# Reshaping a nanobody against SBT3.11

Our target was subtilisin-like protease SBT3.11 isoform X4, from Mesangiospermae.

Target sequence: MSAQSVDSASASPAVHIVYMEKPRDEEPEAYHLRTLASVLGSEEAAREALVYSYKNAASGFSAKLTPNQVAEVSKQEGVLQVVPSRTYQLHSGSAGLH

Starting nanobody, numbered sequentially along the chain: QVQLQESGGGLVQAGGSLRLSCAASGYTDSIIVTGWYRQAPGKEREFVAAIFSDGITLYADSVKGRFTISRDNAKNTVYLQMNSLKPEDTAVYYCAADADDGGDKDYWGQGTQVTVSS

The predicted pose of the binder on its target:
Amino acid sequence: MSAQSVDSASASPAVHIVYMEKPRDEEPEAYHLRTLASVLGSEEAAREALVYSYKNAASGFSAKLTPNQVAEVSKQEGVLQVVPSRTYQLHSGSAGLH
Amino acid sequence: QVQLQESGGGLVQAGGSLRLSCAASGYTDSIIVTGWYRQAPGKEREFVAAIFSDGITLYADSVKGRFTISRDNAKNTVYLQMNSLKPEDTAVYYCAADADDGGDKDYWGQGTQVTVSS
């Protein structure tokens, strides 16, 4: 990893799984979008980033997030855990490619 | 369409073990996460564990270290290994799935009873 490439504005979003508390009286996707929008700044940005909203097997969603956005999502009320998708972890390190 | 069928429930003494199975059939390639929930009489259904198609697992705090979720893709089956069982684990255990199949369908099994005697 090149030490000179520490620039969060150029970091590519990668898919992460966000595990959340189950909403009591809200549609799961609406809850997930609201949570994501509070970090991304708009519902439009949230819809663009959202990959899938889980409602049966787990409570949470997957979304395309930069490292800074992962940190912010992790602080949101109701978020229990954020884990990276394995696919994006395997090929992120083309250090010095420029 | 996806169908889920649980098996492996039964009566066991506290400290014992059971292995639950959730067999999936139908359009199983669309499944992106499979999980287990449980419901004791008079209580709300609660999350137990889930396994995602990329192998990530999640567990409720109450079962961490005692339960293990795993998947055999060749058999389209997800397992829940339950060790060090306690009377409070007594419940009907349900398998559930989310699928990326263009539908907004709920995929749940019929449930399997687990009873842990003290």
């Amino acid at each position: 990893m090149s030490a000179q490439s520490v620039d969060s504005a150029s970091a590519s979003p990668a898919v992460h799984i966000v595990y959340m508390e189950k909403p009591r009286d809200e549609e799961p996707e609406a809850y997930h979008l609201r949570t994501l929008a509070s970090v991304l700044g708009s519902e439009e940005a949230a819809r663009e980033a959202l990959v899938y909203s889980y409602k049966n097997a787990a409570s949470g969603f997957s979304a395309k997030l930069t490292p800074n956005q992962v940190a912010e999502v992790s602080k949101q009320e109701g978020v229990l855990q954020v884990v990276p998708s394995r696919t994006y972890q395997l090929h992120s390190g083309s250090a010095g490619l420029h | 369409q996806v169908q889920l069928q649980e098996s492996g429930g039964g009566l066991v003494q506290a400290g014992g073990s059971l292995r639950l199975s959730c067999a999936a059939s139908g359009y199983t390639d669309s499944i992106i996460v499979t999980g287990w929930y449980r419901q004791a009489p008079g209580k709300e259904r609660e999350f137990v564990a889930a396994i995602f198609s990329d192998g990530i697992t999640l567990y409720a705090d109450s079962v961490k270290g005692r339960f293990t979720i795993s998947r055999d893709n060749a058999k389209n089956t997800v397992y829940l290994q339950m060790n060090s069982l306690k009377p409070e684990d007594t419940a009907v255990y349900y398998c559930a799935a989310d699928a990326d199949d263009g539908g907004d369908k709920d995929y749940w099994g019929q449930g399997t009873q687990v009873t842990v005697s003290s």

Every structure and binding effect here was predicted by computation, not measured.

## 1. D54S and I56T

We began in the binder's CDR2. Asp54 hydrogen-bonded to the target's Ser85 and Arg86, while Ile56 rested on its Ile17. For the D54S and I56T variant, predicted affinity improved, and this design became the template, our running best.

Ser54 gave up those bonds and touched the target's Leu97, while Thr56 still reached Ile17. Small polar side chains may have suited this edge, but we could not credit either replacement alone.

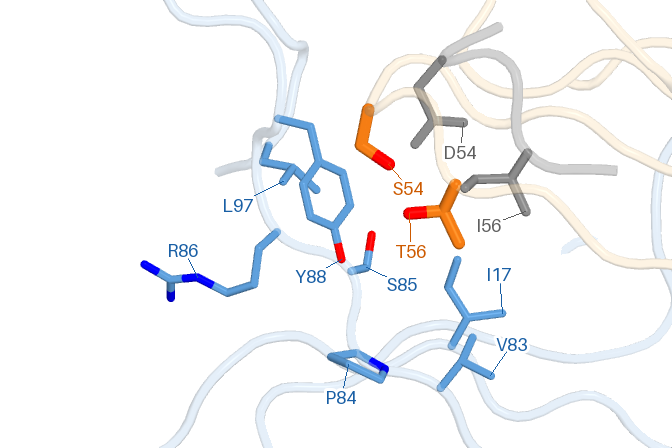
D54S and I56T near the target's Ile17, Ser85, Arg86 and Leu97, with old side chains gray, new ones orange and target residues blue. Only one of the repeated predictions is pictured each time, with dashes for its possible hydrogen bonds; the text counts only contacts that most of the models share.

## 2. Y59I

The binder's Tyr59, also in CDR2, had no lasting contact with the target. Our calculations indicated that Y59I was roughly neutral toward complex formation, so the template stayed.

Ile59 made no lasting contact either, which probably explained the indifference. Elsewhere, the binder's Asp106 met the target's Asn56, and its Glu44 lost a salt bridge to Arg24.

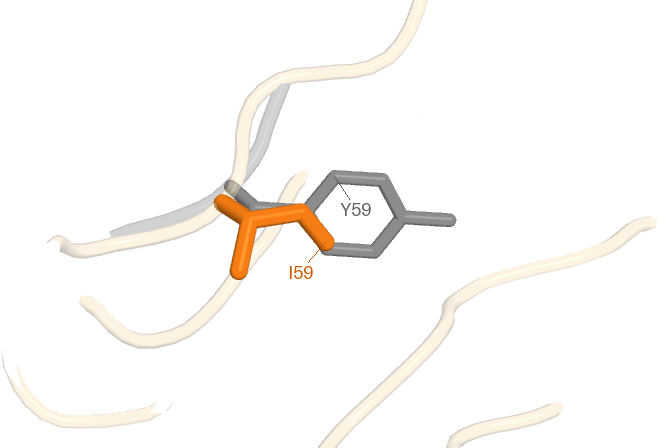
Y59I, with no target residue close enough to draw.

## 3. S53V and D98I

The binder's Ser53 only grazed the target's Ala95. Asp98, in CDR3, lay against the target's Tyr54 and Asn56 and hydrogen-bonded to the backbone of Lys55, Asn56 and Ala57. The verdict from the models was that S53V with D98I seemed to hurt binding badly.

No reliable pose emerged. Isoleucine's side chain cannot accept hydrogen bonds from a backbone loop, a plausible cause, although Val53 may have contributed.

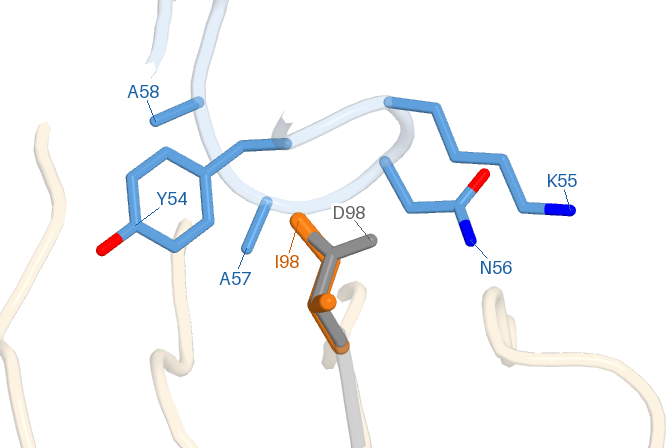
D98I overlaid beside target residues Tyr54 through Ala58.

## 4. L58Y

Back in CDR2, the binder's Leu58 leaned on the target's Tyr19. Following L58Y, the complex was predicted to be far less stable.

The nanobody could not be placed with confidence. Leucine's compact, nonpolar shape probably fitted this strand surface in a way that a longer, rigid ring could not.

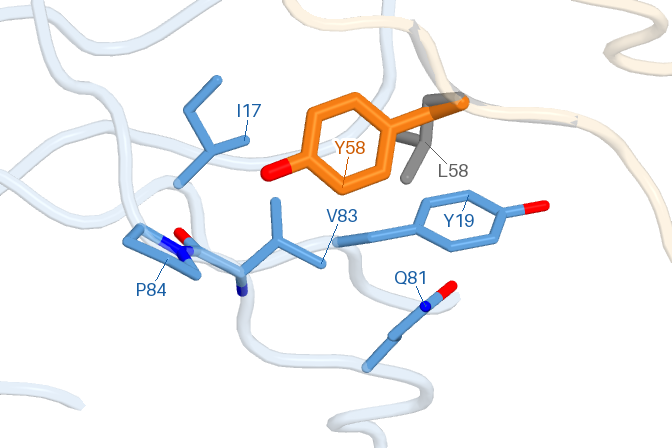
L58Y overlaid near the target's Ile17, Tyr19, Gln81 and Val83.

## 5. D98M

Here the binder's Asp98, with its hold on the backbone of the target's Lys55 to Ala57, was replaced alone. When we made D98M, predicted binding went sharply down.

The nanobody took a different pose, with Met98 against the target's Tyr19, Tyr54 and Ala58. Those new contacts apparently could not make up for the lost hydrogen bonds, suggesting that aspartate helped set the whole orientation.

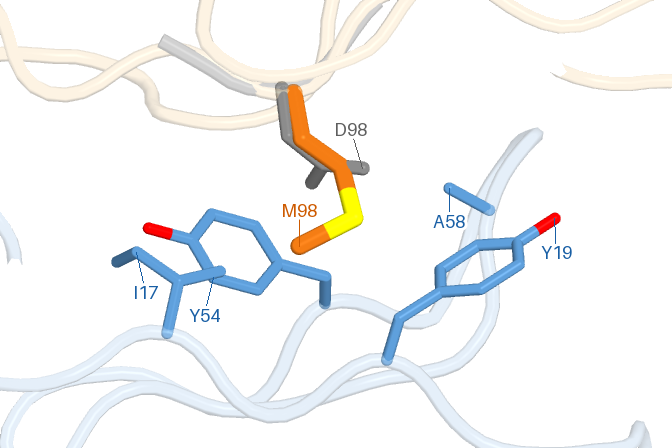
D98M in an overlay with the target's Ile17, Tyr19, Tyr54 and Ala58.

## 6. S54N

In the template, the binder's Ser54 touched the target's Leu97. The bottom line on S54N was that predicted binding was essentially unaffected, and we kept serine.

Asn54 hydrogen-bonded to the target's Ser85 and the Arg86 backbone. The binder's Thr56 also bonded to that backbone, and its Leu58 reached Gln81. Why no gain? Perhaps bonds at this edge merely replaced bonds to water.

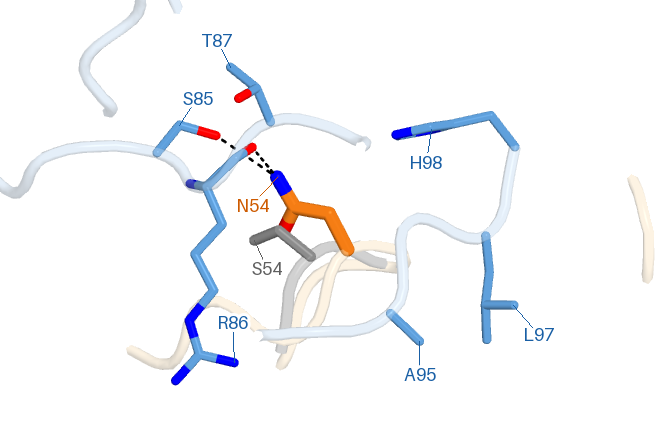
S54N near the target's Ser85, Arg86 and Leu97.

## 7. I32V and G55S

The binder's Ile32, in CDR1, sat against the target's Tyr52 and Tyr54, while Gly55 in CDR2 had no regular partner. For the I32V and G55S variant, computed affinity improved, giving us a new template.

Val32 kept both tyrosines and added the target's His98, whereas Ser55 just brushed Arg86. The binder's Ser54 bonded to Ser85, its Phe52 reached Ala58 and its Ala96 reached Ala57, though its Glu44 and Asp104 lost polar links. Trimming a methyl group may have let the surfaces settle together, but Ser55 could also have helped.

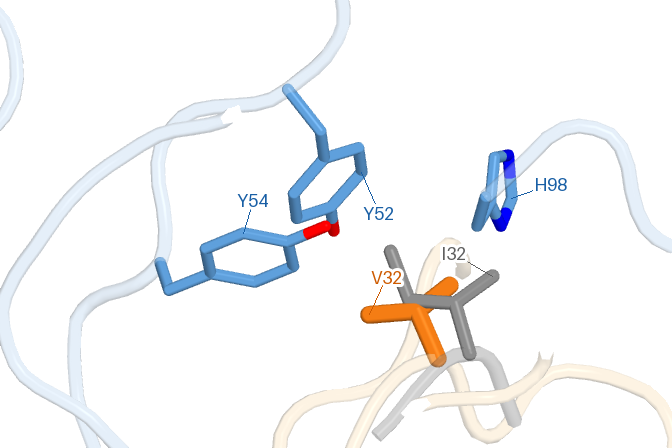
I32V beside the target's Tyr52, Tyr54 and His98.

## 8. L58K

By now the binder's Leu58 touched both Tyr19 and Val83 of the target. Our calculations indicated that L58K strongly disfavored complex formation.

We obtained no trustworthy pose. Lysine would bring a charge to a largely nonpolar patch, and like tyrosine it lacks leucine's shape.

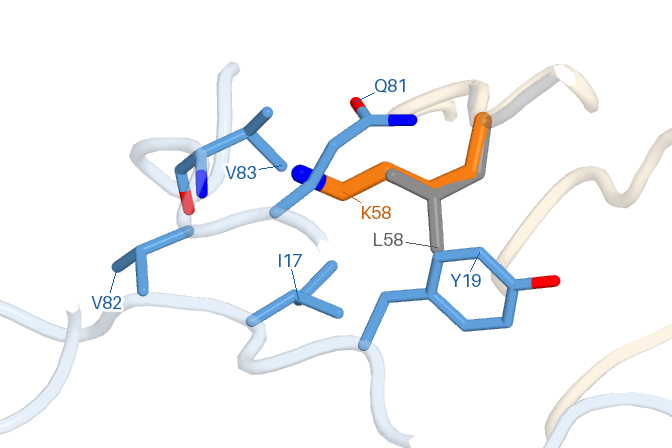
L58K overlaid near the target's Ile17, Tyr19 and Val83.

## 9. A97L and D100M

In CDR3, the binder's Ala97 used its backbone to hydrogen-bond to the target's Asn56, and Asp100 lay on Tyr52. According to the models, A97L with D100M seemed to hurt binding, so neither was kept.

Leu97 preserved the backbone bond, but Met100 hardly reached Tyr52. The binder's Gly103 gained a backbone bond to Lys55, while its Asp106 left Asn56. The added hydrophobic bulk apparently found little to cover, though we could not separate the replacements.

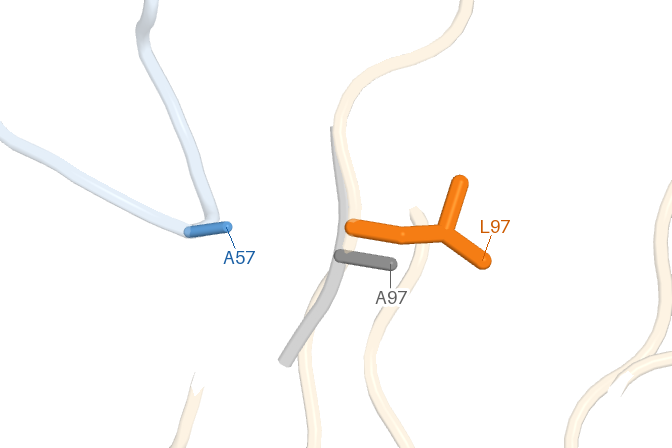
A97L near the target's Ala57.

## 10. D98Y and D104Y

The binder's Asp98 still gripped the target's backbone from Lys55 to Ala57, and Asp104 only skimmed Lys55. Following D98Y and D104Y, the modelled complex was much less stable.

No convincing pose was found. Losing Asp98 was the likely cause, given design 5, although the pair also removed negative charge near the target's Lys55.

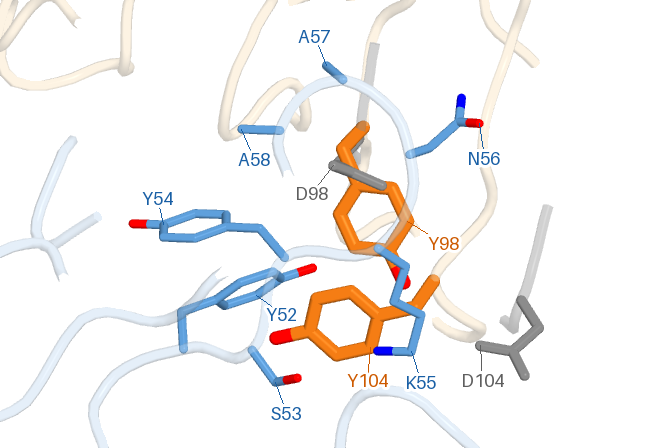
D98Y and D104Y overlaid beside target residues Tyr52 through Ala58.

## 11. A50V and L58S

The binder's Ala50, in CDR2, lightly touched the target's Ala57 and Ala58, while Leu58 covered Tyr19 and Val83. When we made A50V and L58S, expected binding fell steeply.

The pose shifted. Val50 remained marginal, Ser58 had no stable contact, and the binder's Phe47 lost Tyr19. New contacts from its Tyr37, Phe52 and Asp98 did not compensate. Serine was probably too small and polar to stand in for leucine, though Val50 may have shared the blame.

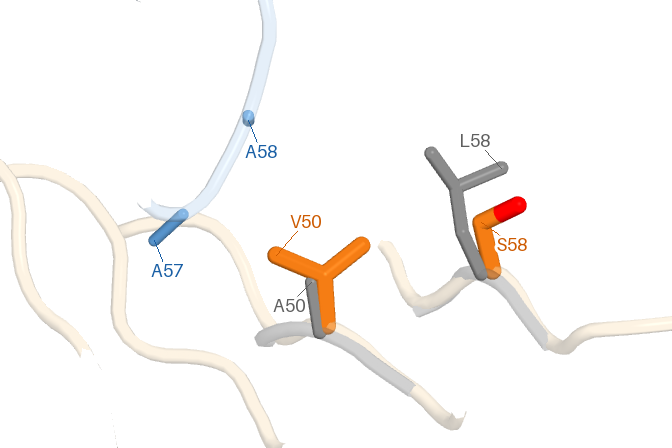
L58S and A50V in an overlay with the target's Ala57 and Ala58.

## 12. T56E and A96W

The binder's Thr56 touched the target's Ile17 and bonded to the Arg86 backbone, while Ala96 in CDR3 sat against Ala57. The bottom line on T56E with A96W was much poorer predicted binding.

Glu56 kept those contacts and added a salt bridge to Arg86, and Trp96 still touched Ala57. But the pose moved, and the binder's Asp98 lost its bonds to the backbone of Lys55 and Asn56. The bulky tryptophan may have pried that loop away, outweighing any benefit from the salt bridge.

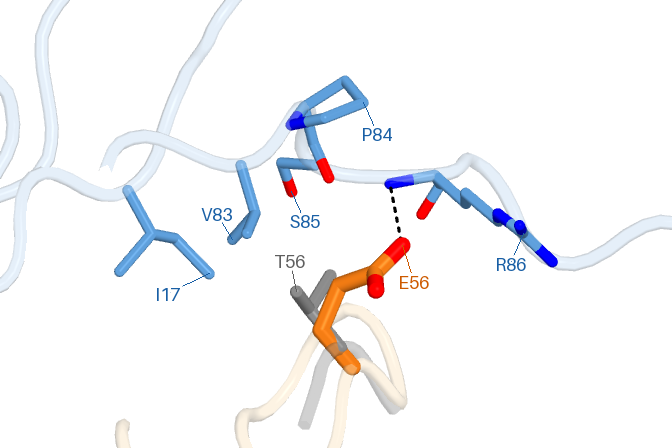
T56E near the target's Ile17, Ser85 and Arg86.

## 13. V33A

In CDR1, the binder's Val33 contacted the target's Tyr54 and Ala57. For the V33A variant, predicted affinity improved, and it became the template.

Ala33 kept only Tyr54. The binder's Phe47 gained Ala58 and its Asp106 formed a salt bridge with Lys55, while its Phe52 lost Ala58 and its Ala96 lost Ala57. This replacement came alone, so the credit was its own. The smaller side chain perhaps let the target's loop seat more comfortably.

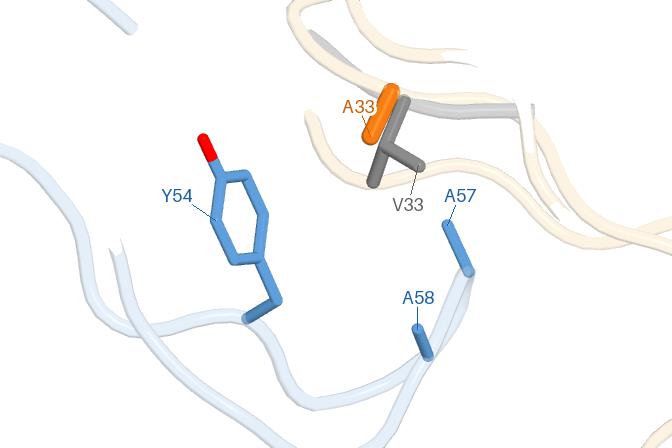
V33A beside the target's Tyr54, Ala57 and Ala58.

## 14. V32L and L58N

The binder's Val32 rested on the target's Tyr52 and Tyr54, and Leu58 on Tyr19 and Val83. Our calculations indicated that V32L with L58N heavily disfavored complex formation.

The pose could not be settled. Polar asparagine probably suited the nonpolar patch poorly, in keeping with the other replacements of Leu58, so we learned little about Leu32 itself.

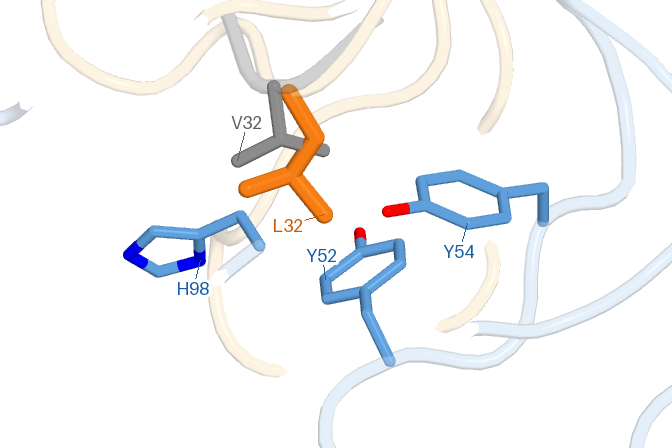
V32L overlaid near the target's Tyr52, Tyr54 and His98.

## 15. S54N

This replacement returned on a different template, where the binder's Ser54 bonded to the target's Ser85 and nestled against Ser85 and Arg86. In the models, S54N now seemed to hurt binding, and serine stayed.

Asn54 kept the hydrogen bond but lost the close packing. In design 6 it had added contacts and only broken even, whereas here serine already made them, which may explain the difference.

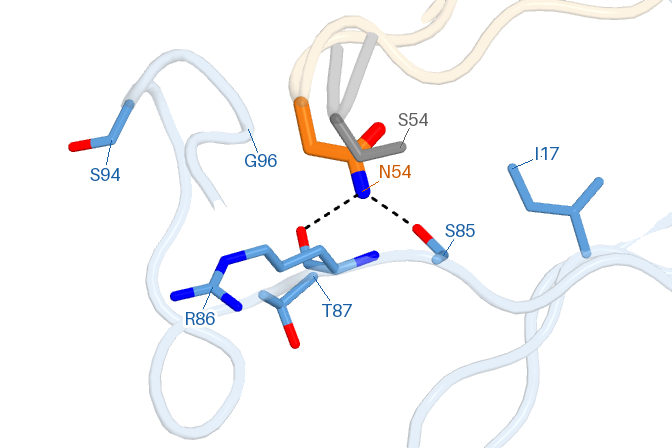
S54N near the target's Ser85, Arg86 and Thr87.

## 16. S53T and D98N

The binder's Ser53 had no persistent contact, while Asp98 held the target's backbone from Lys55 to Ala57. Following S53T and D98N, the computed complex was far less stable.

There was no dependable pose. Asparagine matches aspartate in size but is neutral and swaps an acceptor oxygen for a donor. That suggested the loop needed the carboxylate itself, although Thr53 remained a possible cause.

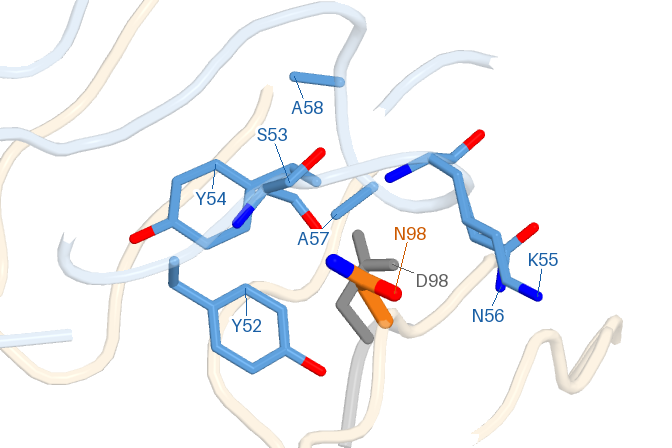
D98N overlaid beside target residues Tyr52 through Ala58.

## 17. F52K

The binder's Phe52, in CDR2, spanned the target's Ile17 and Tyr54. When we made F52K, predicted binding dropped sharply.

The modelling found no secure placement. A flexible, charged chain was presumably a poor substitute for a flat ring between hydrophobic neighbors.

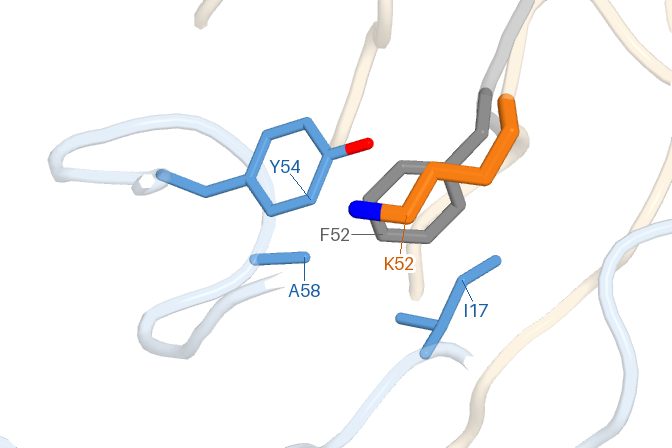
F52K near the target's Ile17, Tyr54 and Ala58.

## 18. G35W and A96H

The binder's Gly35, in CDR1, came just within reach of the target's Ala57, and Ala96 touched Asn56. The bottom line on G35W with A96H was far poorer predicted binding.

Trp35 met the target's Tyr19 and Ala58, and His96 met Ala57, but the pose shifted. Despite new contacts with Gln81, the binder's Tyr37 and Ala97 lost their hydrogen bonds to Asn56. Either ring, or both, probably crowded the space the target's loop needed.

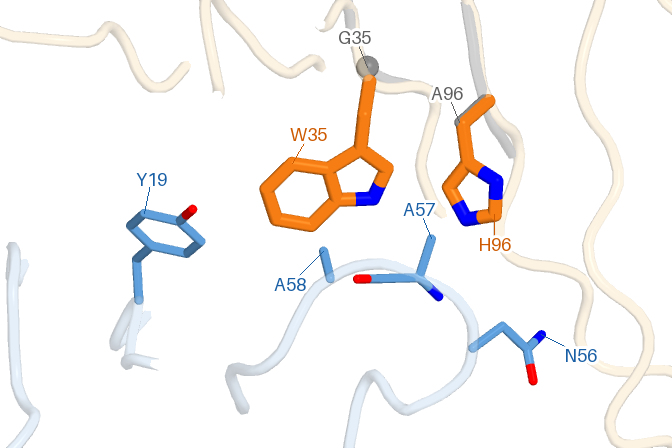
A96H and G35W in an overlay with the target's Tyr19, Asn56, Ala57 and Ala58.

That left design 13 as the overall best, carrying I32V, V33A, D54S, G55S and I56T. Its modelled interface was confident, and it was predicted to bind far better than the starting nanobody.

Final sequence: QVQLQESGGGLVQAGGSLRLSCAASGYTDSIVATGWYRQAPGKEREFVAAIFSSSTTLYADSVKGRFTISRDNAKNTVYLQMNSLKPEDTAVYYCAADADDGGDKDYWGQGTQVTVSS

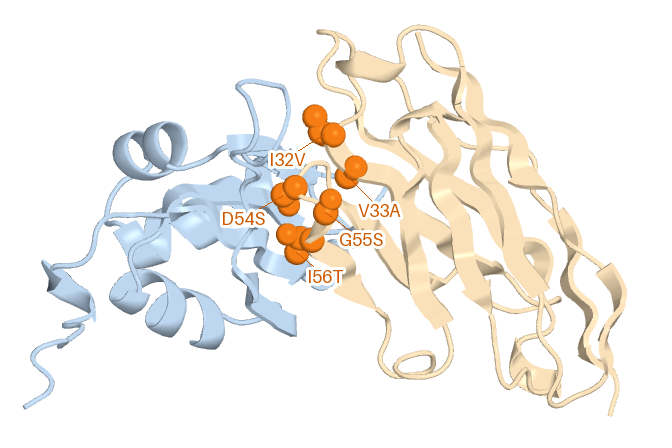
The whole final complex, with the target pale blue, the binder pale orange and side chains that differ from the start as orange spheres.

So what did this target want? Above all, the predictions favored aspartate at binder position 98, facing the backbone of the target's Lys55 to Ala57. The binder's Tyr37, Ala97 and Trp108 added hydrogen bonds to Asn56, and its Asp106 paired with Lys55. Alongside, they favored hydrophobic cover from the binder's Phe52 over Ile17 and Tyr54, and from its Leu58 over Tyr19 and Val83, supported by Phe47.

Around that core, the predictions favored modest side chains on the binder: valine at 32 and alanine at 33 against the target's tyrosines, and serine at 54 and threonine at 56 beside Arg86. They argued against replacing Asp98 or Leu58, against a positive charge at 52 and, less certainly, against rings at 35 or 96. Extra contacts did not pay when the grip on the target's loop was disturbed.